Student: The target is a glyoxalase-like domain-containing protein from Actinomycetes, possibly just one domain of it, and the binder is an antibody Fv.

Target: MRMLIQEIMIDSESPADLARFWASLMGCRWGSVNADLAVVAAAPIRIAFQRVPEPKQVKNRLHLDVQVADAGEACASAIDLGARRAGREELNETGDGYVVMIDPEGNEFCFVVDNDGGWERLAAESLSQN

Starting design: VH: EVQLQQSGGELAKPGASVKMSCKSSGYTFTDYVMHWAKQAAGAGLEWIGYIIPALGDTAYNAAFKGKATLAADKSSSTAYMAAAALTSEDSAVYYCAREKQSYLDYWGQGTTLTVSS VL: DVLMTQAPLTLPVSLGDQASISCRSSQALLSPFGINRLEWYLQKPGQSPALLIYKASKRASGVPDRFSGSGSGTDFTLKISRVEAEDLGVYYCFQSLHPPETFGGGTKLEIK

Predicted structure:
Amino acid sequence: MRMLIQEIMIDSESPADLARFWASLMGCRWGSVNADLAVVAAAPIRIAFQRVPEPKQVKNRLHLDVQVADAGEACASAIDLGARRAGREELNETGDGYVVMIDPEGNEFCFVVDNDGGWERLAAESLSQN
Amino acid sequence: EVQLQQSGGELAKPGASVKMSCKSSGYTFTDYVMHWAKQAAGAGLEWIGYIIPALGDTAYNAAFKGKATLAADKSSSTAYMAAAALTSEDSAVYYCAREKQSYLDYWGQGTTLTVSS
Amino acid sequence: DVLMTQAPLTLPVSLGDQASISCRSSQALLSPFGINRLEWYLQKPGQSPALLIYKASKRASGVPDRFSGSGSGTDFTLKISRVEAEDLGVYYCFQSLHPPETFGGGTKLEIK
Repeated sequence: MRMLIQEIMIDSESPADLARFWASLMGCRWGSVNADLAVVAAAPIRIAFQRVPEPKQVKNRLHLDVQVADAGEACASAIDLGARRAGREELNETGDGYVVMIDPEGNEFCFVVDNDGGWERLAAESLSQN
Repeated sequence: EVQLQQSGGELAKPGASVKMSCKSSGYTFTDYVMHWAKQAAGAGLEWIGYIIPALGDTAYNAAFKGKATLAADKSSSTAYMAAAALTSEDSAVYYCAREKQSYLDYWGQGTTLTVSS
Repeated sequence: DVLMTQAPLTLPVSLGDQASISCRSSQALLSPFGINRLEWYLQKPGQSPALLIYKASKRASGVPDRFSGSGSGTDFTLKISRVEAEDLGVYYCFQSLHPPETFGGGTKLEIK
């Protein structure tokens, strides 16, 4: 039986508002299915948001890494849209690395800059061991 | 000006608990990670753990898991470290230190804990 | 845990001398993004530790250029080109790449 990831579902207190944030951040389309469900046409995988009554209480164990060309510009854009910095980051002299961010509902995610390809090479090497 | 003001020295009996504070000023408390370290008299520095105030996330050195508990109060820009089941081996100066880009750029003045017999 | 080994434990000097302190780690400290996550801290007598060098070789704000850090991977060196009285104290290396974060045992810089 073939298994494919159809989408990433994220629980949200306010699906349309959170979908708007992510769509605006990533520069892609979004829409509401109903008051309790919204979708974002993110690449390479669609993101969806479903209403739940409870707020986020603990750190998320599933974490999106959003690839960008420049961490400073991406962070400034995210903050203008309602995100915050978490305070953890690592950036080298060429600007490659990561910055940990927090979306408007408290979900952690990273901006990742990999212009030099160092992470992609390391990941490819690790995958070829099996 | 970035400042980390730690609470005053503590004298405790064996078996007791203590809670010390680290009050931040001169920067946005939730934009940075806070670390804690121990220095027993005449000894080197030992890393205890950190807290990410924006998230409440913590990490601990295994040697301090169950001994130390880290917390943060965003409304007062204050980090806390509690230590339980105190023994004379817990007598030390305890430091908080702010992380910027993986390094500890500002340190508090230290809180001296003395555990009596 | 990453063991951080400093040498020497005590370094007696005369004012104006060059000083060199080593720190060796039991694991490489180079991140996937090419950053050595190795810092040097100075604790002057009666004071809190203060950041001296970060990312193995970058001087913190206000640190004189007589201090230089070098090395990569597992071997790191702190040099002081001309020791002044204000440089006396204990120097600690610190790594943050491999949990749990660990300090070196310290090197005491003192007057002969």

Numbering each chain sequentially, how does the antibody sit?

Tutor: All structures and binding changes here are computed, with no measurement to confirm them. The antibody sits over the target's stretch from Ala86 to Glu93, much of it a strand. Heavy Val33, Tyr50 and Glu99 gather around target Arg88, heavy Gln101 hydrogen-bonds to target Glu89, and light Ser31 and Arg37 hold target Glu90. Light Pro32 and Phe33 rest against Trp119 in a target helix.

Student: What happens with heavy Asp31 to Gln together with light Ser31 to Arg?

Tutor: Predicted affinity is far lower, so neither is kept. Heavy Asp31, in CDR-H1, only grazes target Arg85, Ala86 and Gly87, while light Ser31, in CDR-L1, hydrogen-bonds to target Glu90. The new design has no reliable pose. Arginine may be too bulky for the serine's place despite its complementary charge, but the substitutions cannot be judged separately.

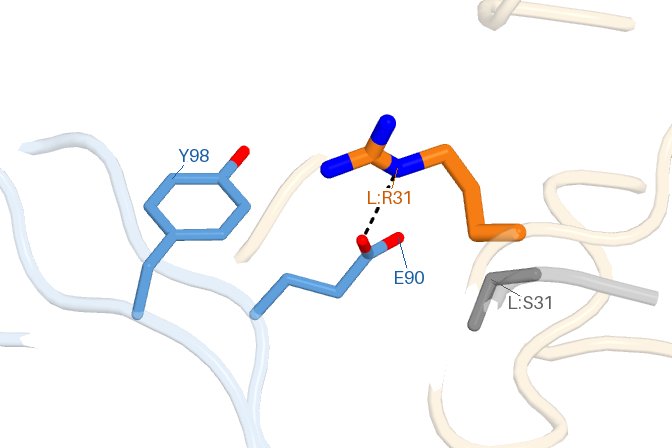
Light Ser31 to Arg beside target Glu90 and Tyr98, with the old side chain gray, the new one orange and target residues blue. Each close-up shows one of several predicted models, with close polar atoms joined by dashes; the description keeps to bonds found in a majority of the models.

Student: And heavy Tyr50 to Gly?

Tutor: It is predicted to be tolerated, without improvement. In CDR-H2, the tyrosine lies against target Arg88 and hydrogen-bonds to it. Glycine makes no lasting contact, and light Arg37 now sits near that similarly charged arginine. The contacts do not explain why this costs so little. Designs that only tie are not carried forward.

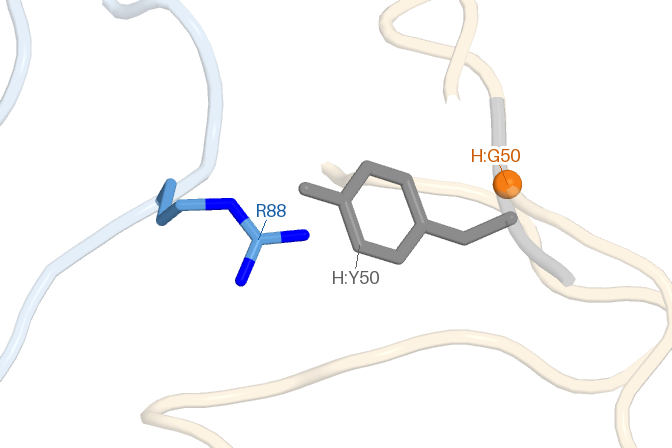
Heavy Tyr50 to Gly beside target Arg88.

Student: What about heavy Val33 to Pro?

Tutor: The modelled interaction stays about as strong. This CDR-H1 valine touches target Gly87 and Arg88, whereas proline reaches only Gly87. Its contact with the arginine seems dispensable, perhaps because other side chains still hold that residue.

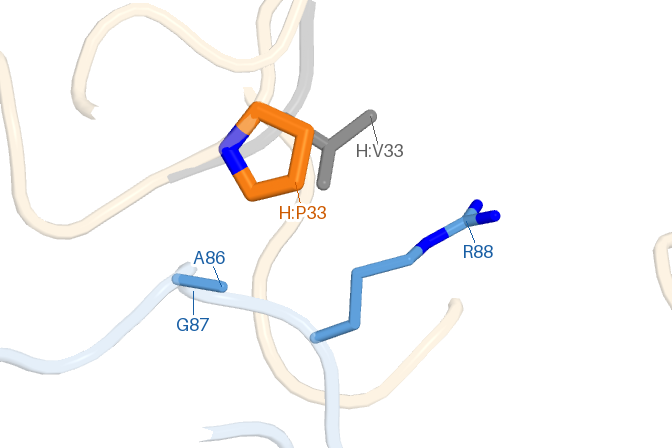
Heavy Val33 to Pro with target Ala86, Gly87 and Arg88.

Student: How does light Lys55 to Ile fare?

Tutor: Predicted affinity hardly moves. The lysine, in CDR-L2, donates a hydrogen bond to the backbone of target Leu91. Isoleucine's side chain cannot, and finds no stable contact instead. Water competes for such bonds, which may leave this one worth little.

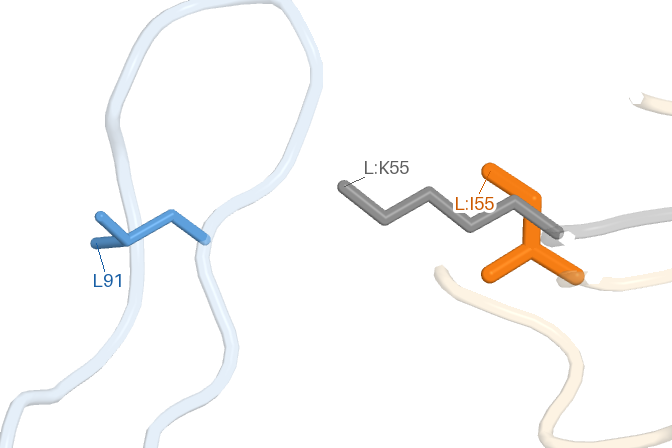
Light Lys55 to Ile near target Leu91.

Student: What does heavy Ala54 to Tyr do?

Tutor: It brings no clear predicted gain or loss. Alanine in CDR-H2 merely brushes target Arg84, Arg85, Ala86 and Ile102, while the larger ring settles against Arg84 and Ile102. Elsewhere, light Glu101 gains a salt bridge to target Arg88, and heavy Lys74 is no longer near the positive target Arg84. These changes look favorable, so extra contacts alone are a poor guide.

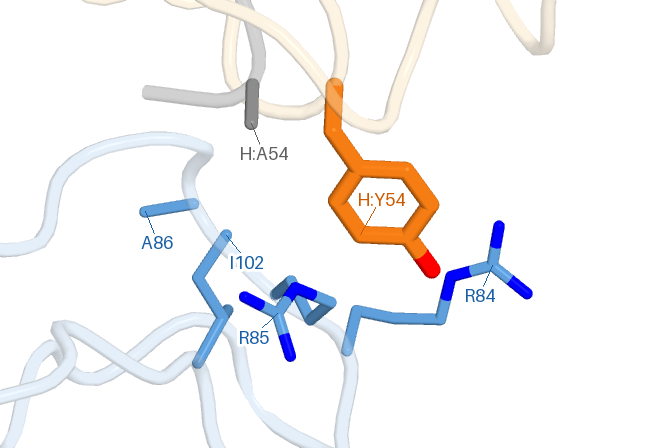
Heavy Ala54 to Tyr among target Arg84, Arg85, Ala86 and Ile102.

Student: And heavy Tyr32 to Asn?

Tutor: The substitution is predicted to be neutral. Either residue at this CDR-H1 position only skims target Gly87, so the ring probably contributes little to the interface.

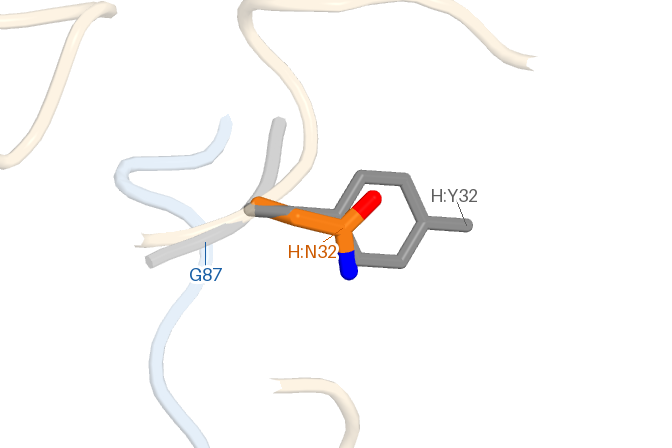
Heavy Tyr32 to Asn near target Gly87.

Student: What comes of heavy Ile52 to Thr?

Tutor: Predicted binding is essentially unchanged. Both side chains reach from CDR-H2 to target Ala86. Threonine is smaller and more polar, but branches next to the backbone as isoleucine does, which may suffice for this small contact.

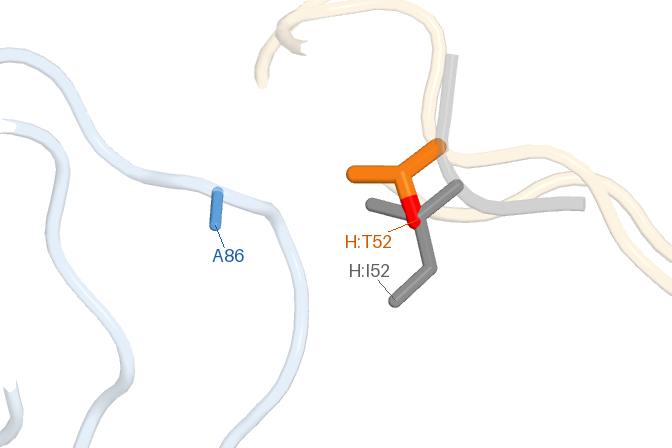
Heavy Ile52 to Thr beside target Ala86.

Student: How about light Ile35 to Leu?

Tutor: It is predicted to be tolerated, leaving the starting design as the best design so far. Isoleucine in CDR-L1 lies along target Glu90, Leu91 and Asn92. Leucine, equal in size but differently branched, keeps Glu90 and Asn92 and gives up the target's Leu91 at no evident cost.

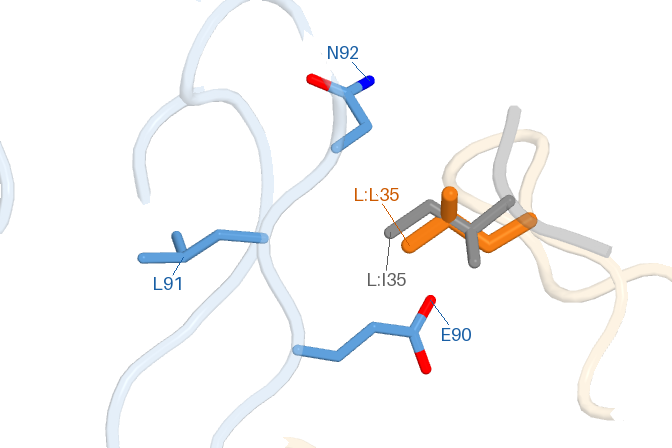
Light Ile35 to Leu along target Glu90, Leu91 and Asn92.

Student: What about heavy Asp31 to Tyr with light Phe33 to Tyr?

Tutor: The pair is predicted to weaken binding and is dropped. Heavy Asp31 is peripheral, but light Phe33 in CDR-L1 nestles against target Asp96, Gly97 and Trp119, with a backbone hydrogen bond to target Asn92. The altered antibody cannot be placed with confidence. An added hydroxyl might suit that niche poorly, though the heavy substitution could also be responsible.

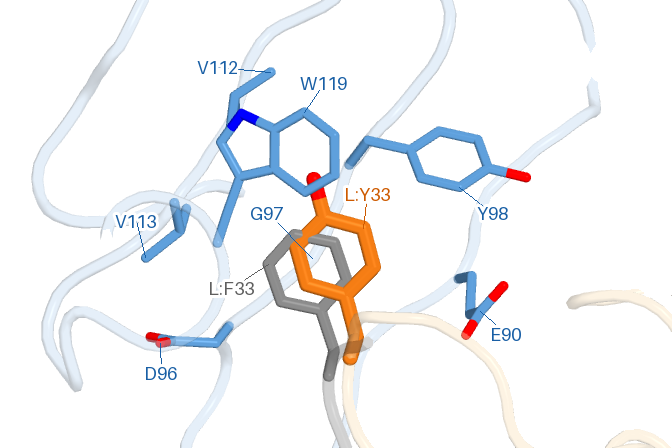
Light Phe33 to Tyr among target residues including Asp96, Gly97, Tyr98 and Trp119.

Student: And light Ile35 to Val?

Tutor: Predicted affinity is higher, making this the best design so far. Valine keeps contact with target Glu90 and Asn92 but not Leu91, and light Glu101 gains a salt bridge to target Arg88. Leucine keeps the same local contacts without a gain, so valine's smaller, beta-branched shape may let the loop sit better. The salt bridge is a doubtful explanation, since it also appears with heavy Ala54 to Tyr.

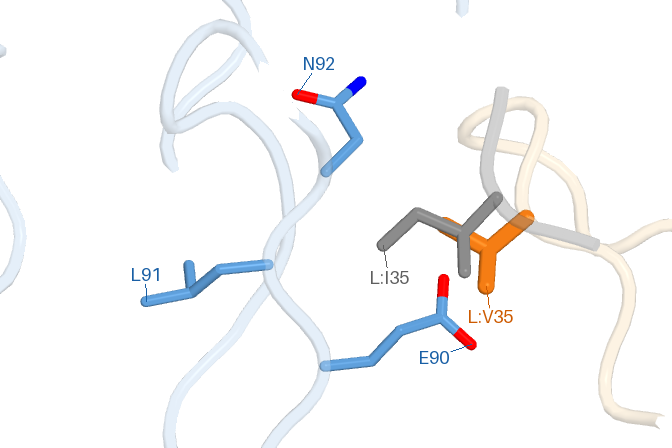
Light Ile35 to Val along target Glu90, Leu91 and Asn92.

Student: With that valine in place, what does light Ser31 to Pro do?

Tutor: It is predicted to be severely damaging and is discarded. Serine hydrogen-bonds to target Glu90, and with proline no trustworthy pose emerges. Proline removes the hydroxyl and constrains the backbone, so either the missing bond or a distorted CDR-L1 could be the cause. Both designs that replace this serine fare very badly, and this one isolates the position.

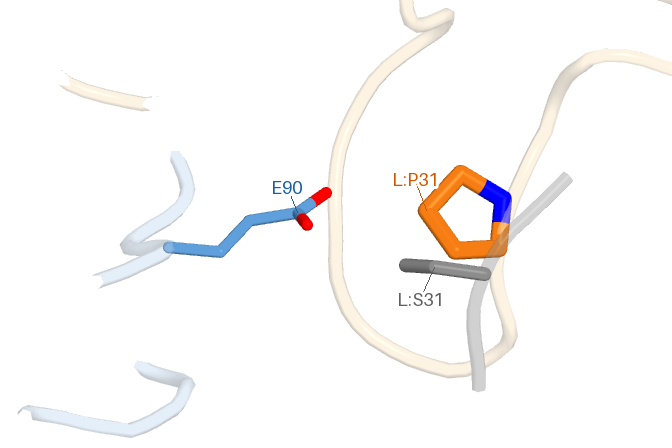
Light Ser31 to Pro beside target Glu90.

Student: How does light Phe33 to Trp compare?

Tutor: The modelled interaction is about equally strong, so phenylalanine stays. In the best design so far it touches target Asp96, Gly97, Val112 and Trp119. Tryptophan keeps these and the backbone bond, adding target Glu90, Tyr98 and Asp114. However, heavy Val33 and light Glu101 lose target Arg88, and light Arg37 loses a hydrogen bond to target Tyr98. The gains and losses may cancel.

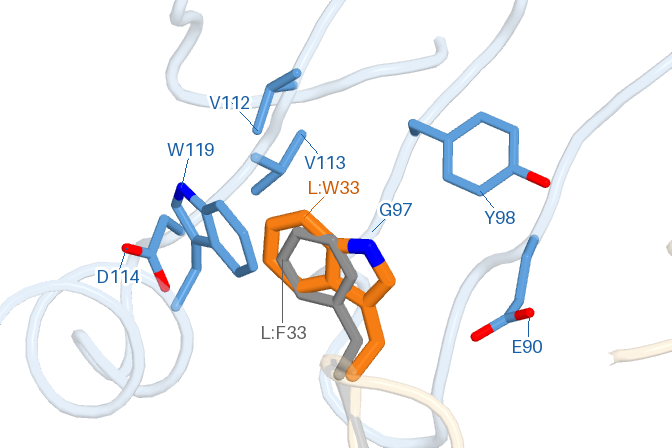
Light Phe33 to Trp among target residues including Glu90, Tyr98, Asp114 and Trp119.

Student: What happens with heavy Asp57 to Glu plus heavy Ser102 to Thr?

Tutor: Together they are predicted to strengthen binding, and both join the best design so far. In CDR-H2, heavy Asp57 touches target Lys59; the longer glutamate also forms a salt bridge with it, though it remains near the negative target Glu108. In CDR-H3, heavy Ser102 scarcely reaches target Glu89, whereas threonine, with its extra methyl, rests on target Glu90. The bridge from light Glu101 to target Arg88 disappears. Either substitution, or both, could supply the gain.

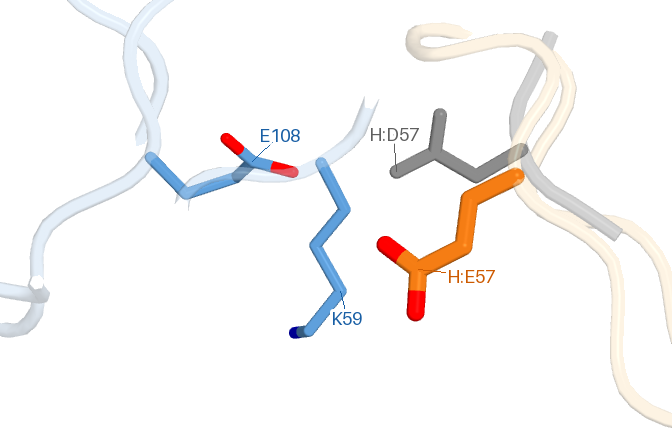
Heavy Asp57 to Glu with target Lys59 and Glu108.

Student: And light Phe33 to Gln?

Tutor: That gives a predicted loss and is not kept. The backbone bond to target Asn92 survives, but glutamine leaves target Asp96, Gly97 and Trp119 for Glu90 and Tyr98. Neighboring light Pro32 also loses target Trp119 and Leu122. A largely nonpolar ring seems to keep this loop tip against the helix in a way a flexible amide cannot.

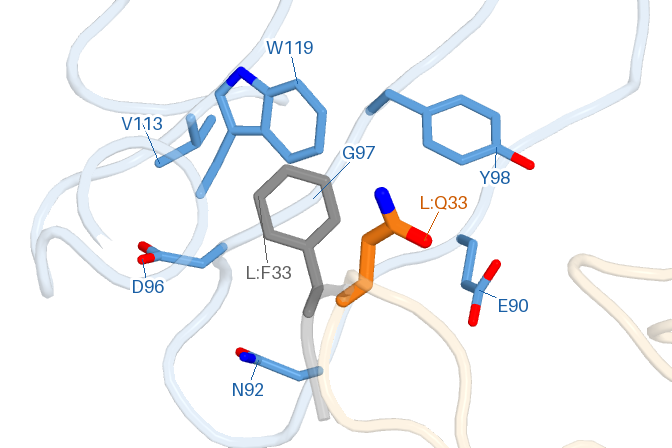
Light Phe33 to Gln among target residues including Glu90, Asn92, Tyr98 and Trp119.

Student: What about heavy Tyr50 to Phe?

Tutor: Predicted affinity is about level, and tyrosine remains. The ring still lies against target Arg88, but the hydrogen bond goes with the hydroxyl. Since glycine is also tolerated in the starting design, neither hydroxyl nor ring appears essential.

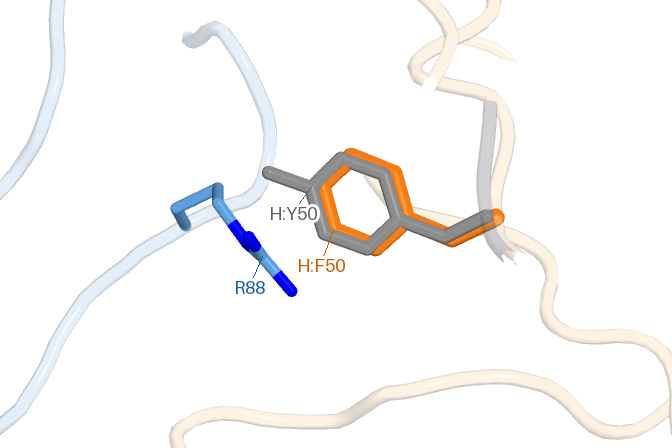
Heavy Tyr50 to Phe beside target Arg88.

Student: How do heavy Gln101 to Arg and light Arg37 to Ser fare together?

Tutor: The modelled interaction gets much weaker, so both are rejected. In CDR-H3, the new arginine trades glutamine's hydrogen bond to target Glu89 for a salt bridge, and elsewhere light Lys58 gains packing against target Glu93. But light Arg37 in CDR-L1 gives up its salt bridge to target Glu90 and hydrogen bond to target Tyr98, leaving a serine that hardly reaches Glu90. That loss is a plausible cause, although no design separates the substitutions.

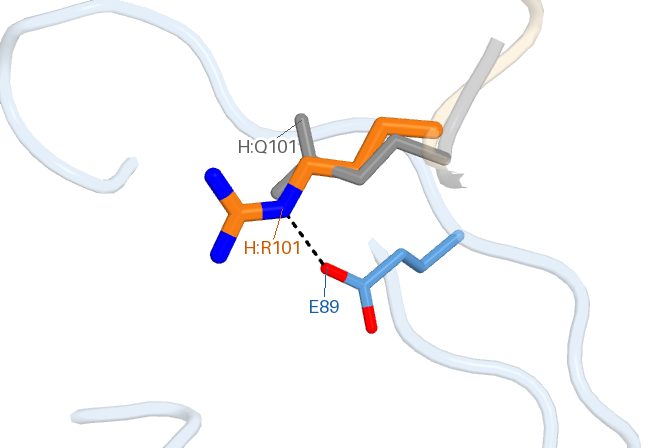
Heavy Gln101 to Arg beside target Glu89.

Student: Which design is best overall?

Tutor: The one carrying light Ile35 to Val, heavy Asp57 to Glu and heavy Ser102 to Thr. Its predicted affinity is far higher than the starting design's, and its interface is modelled with moderate confidence.

Final design: VH: EVQLQQSGGELAKPGASVKMSCKSSGYTFTDYVMHWAKQAAGAGLEWIGYIIPALGETAYNAAFKGKATLAADKSSSTAYMAAAALTSEDSAVYYCAREKQTYLDYWGQGTTLTVSS VL: DVLMTQAPLTLPVSLGDQASISCRSSQALLSPFGVNRLEWYLQKPGQSPALLIYKASKRASGVPDRFSGSGSGTDFTLKISRVEAEDLGVYYCFQSLHPPETFGGGTKLEIK

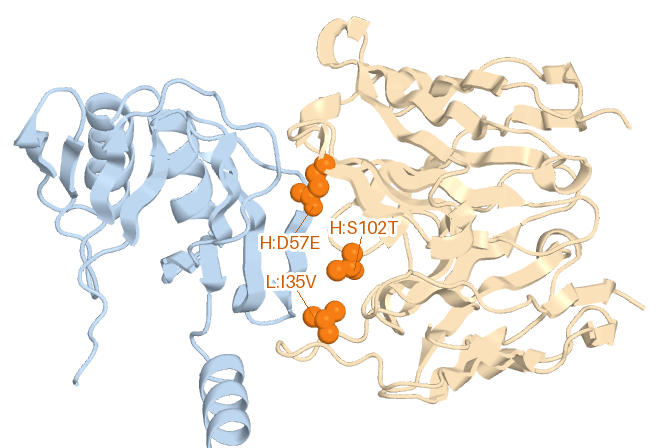
The whole final complex, with the target pale blue, the antibody pale orange and side chains that differ from the start as orange spheres.

Student: So what does this target want from a binder?

Tutor: The predictions point mainly to CDR-L1. They favor surrounding target Glu90 with a small hydrogen-bonding serine at light 31 and, less certainly, a positive arginine at light 37. They favor phenylalanine or tryptophan at light 33 against target Trp119, and compact valine at light 35. On the heavy chain, Glu57 reaching target Lys59 and Thr102 against target Glu90 are favored as a pair. Heavy Glu99 pairs with target Arg88, though its importance is untested.

Heavy 32, 33, 50, 52 and 54 and light 55 accept the substitutions tried without predicted benefit. The predictions argue against proline at light 31 and glutamine at light 33. From paired substitutions only, they also caution against arginine at light 31, tyrosine at light 33, and giving up the salt bridge to target Glu90 for one to target Glu89.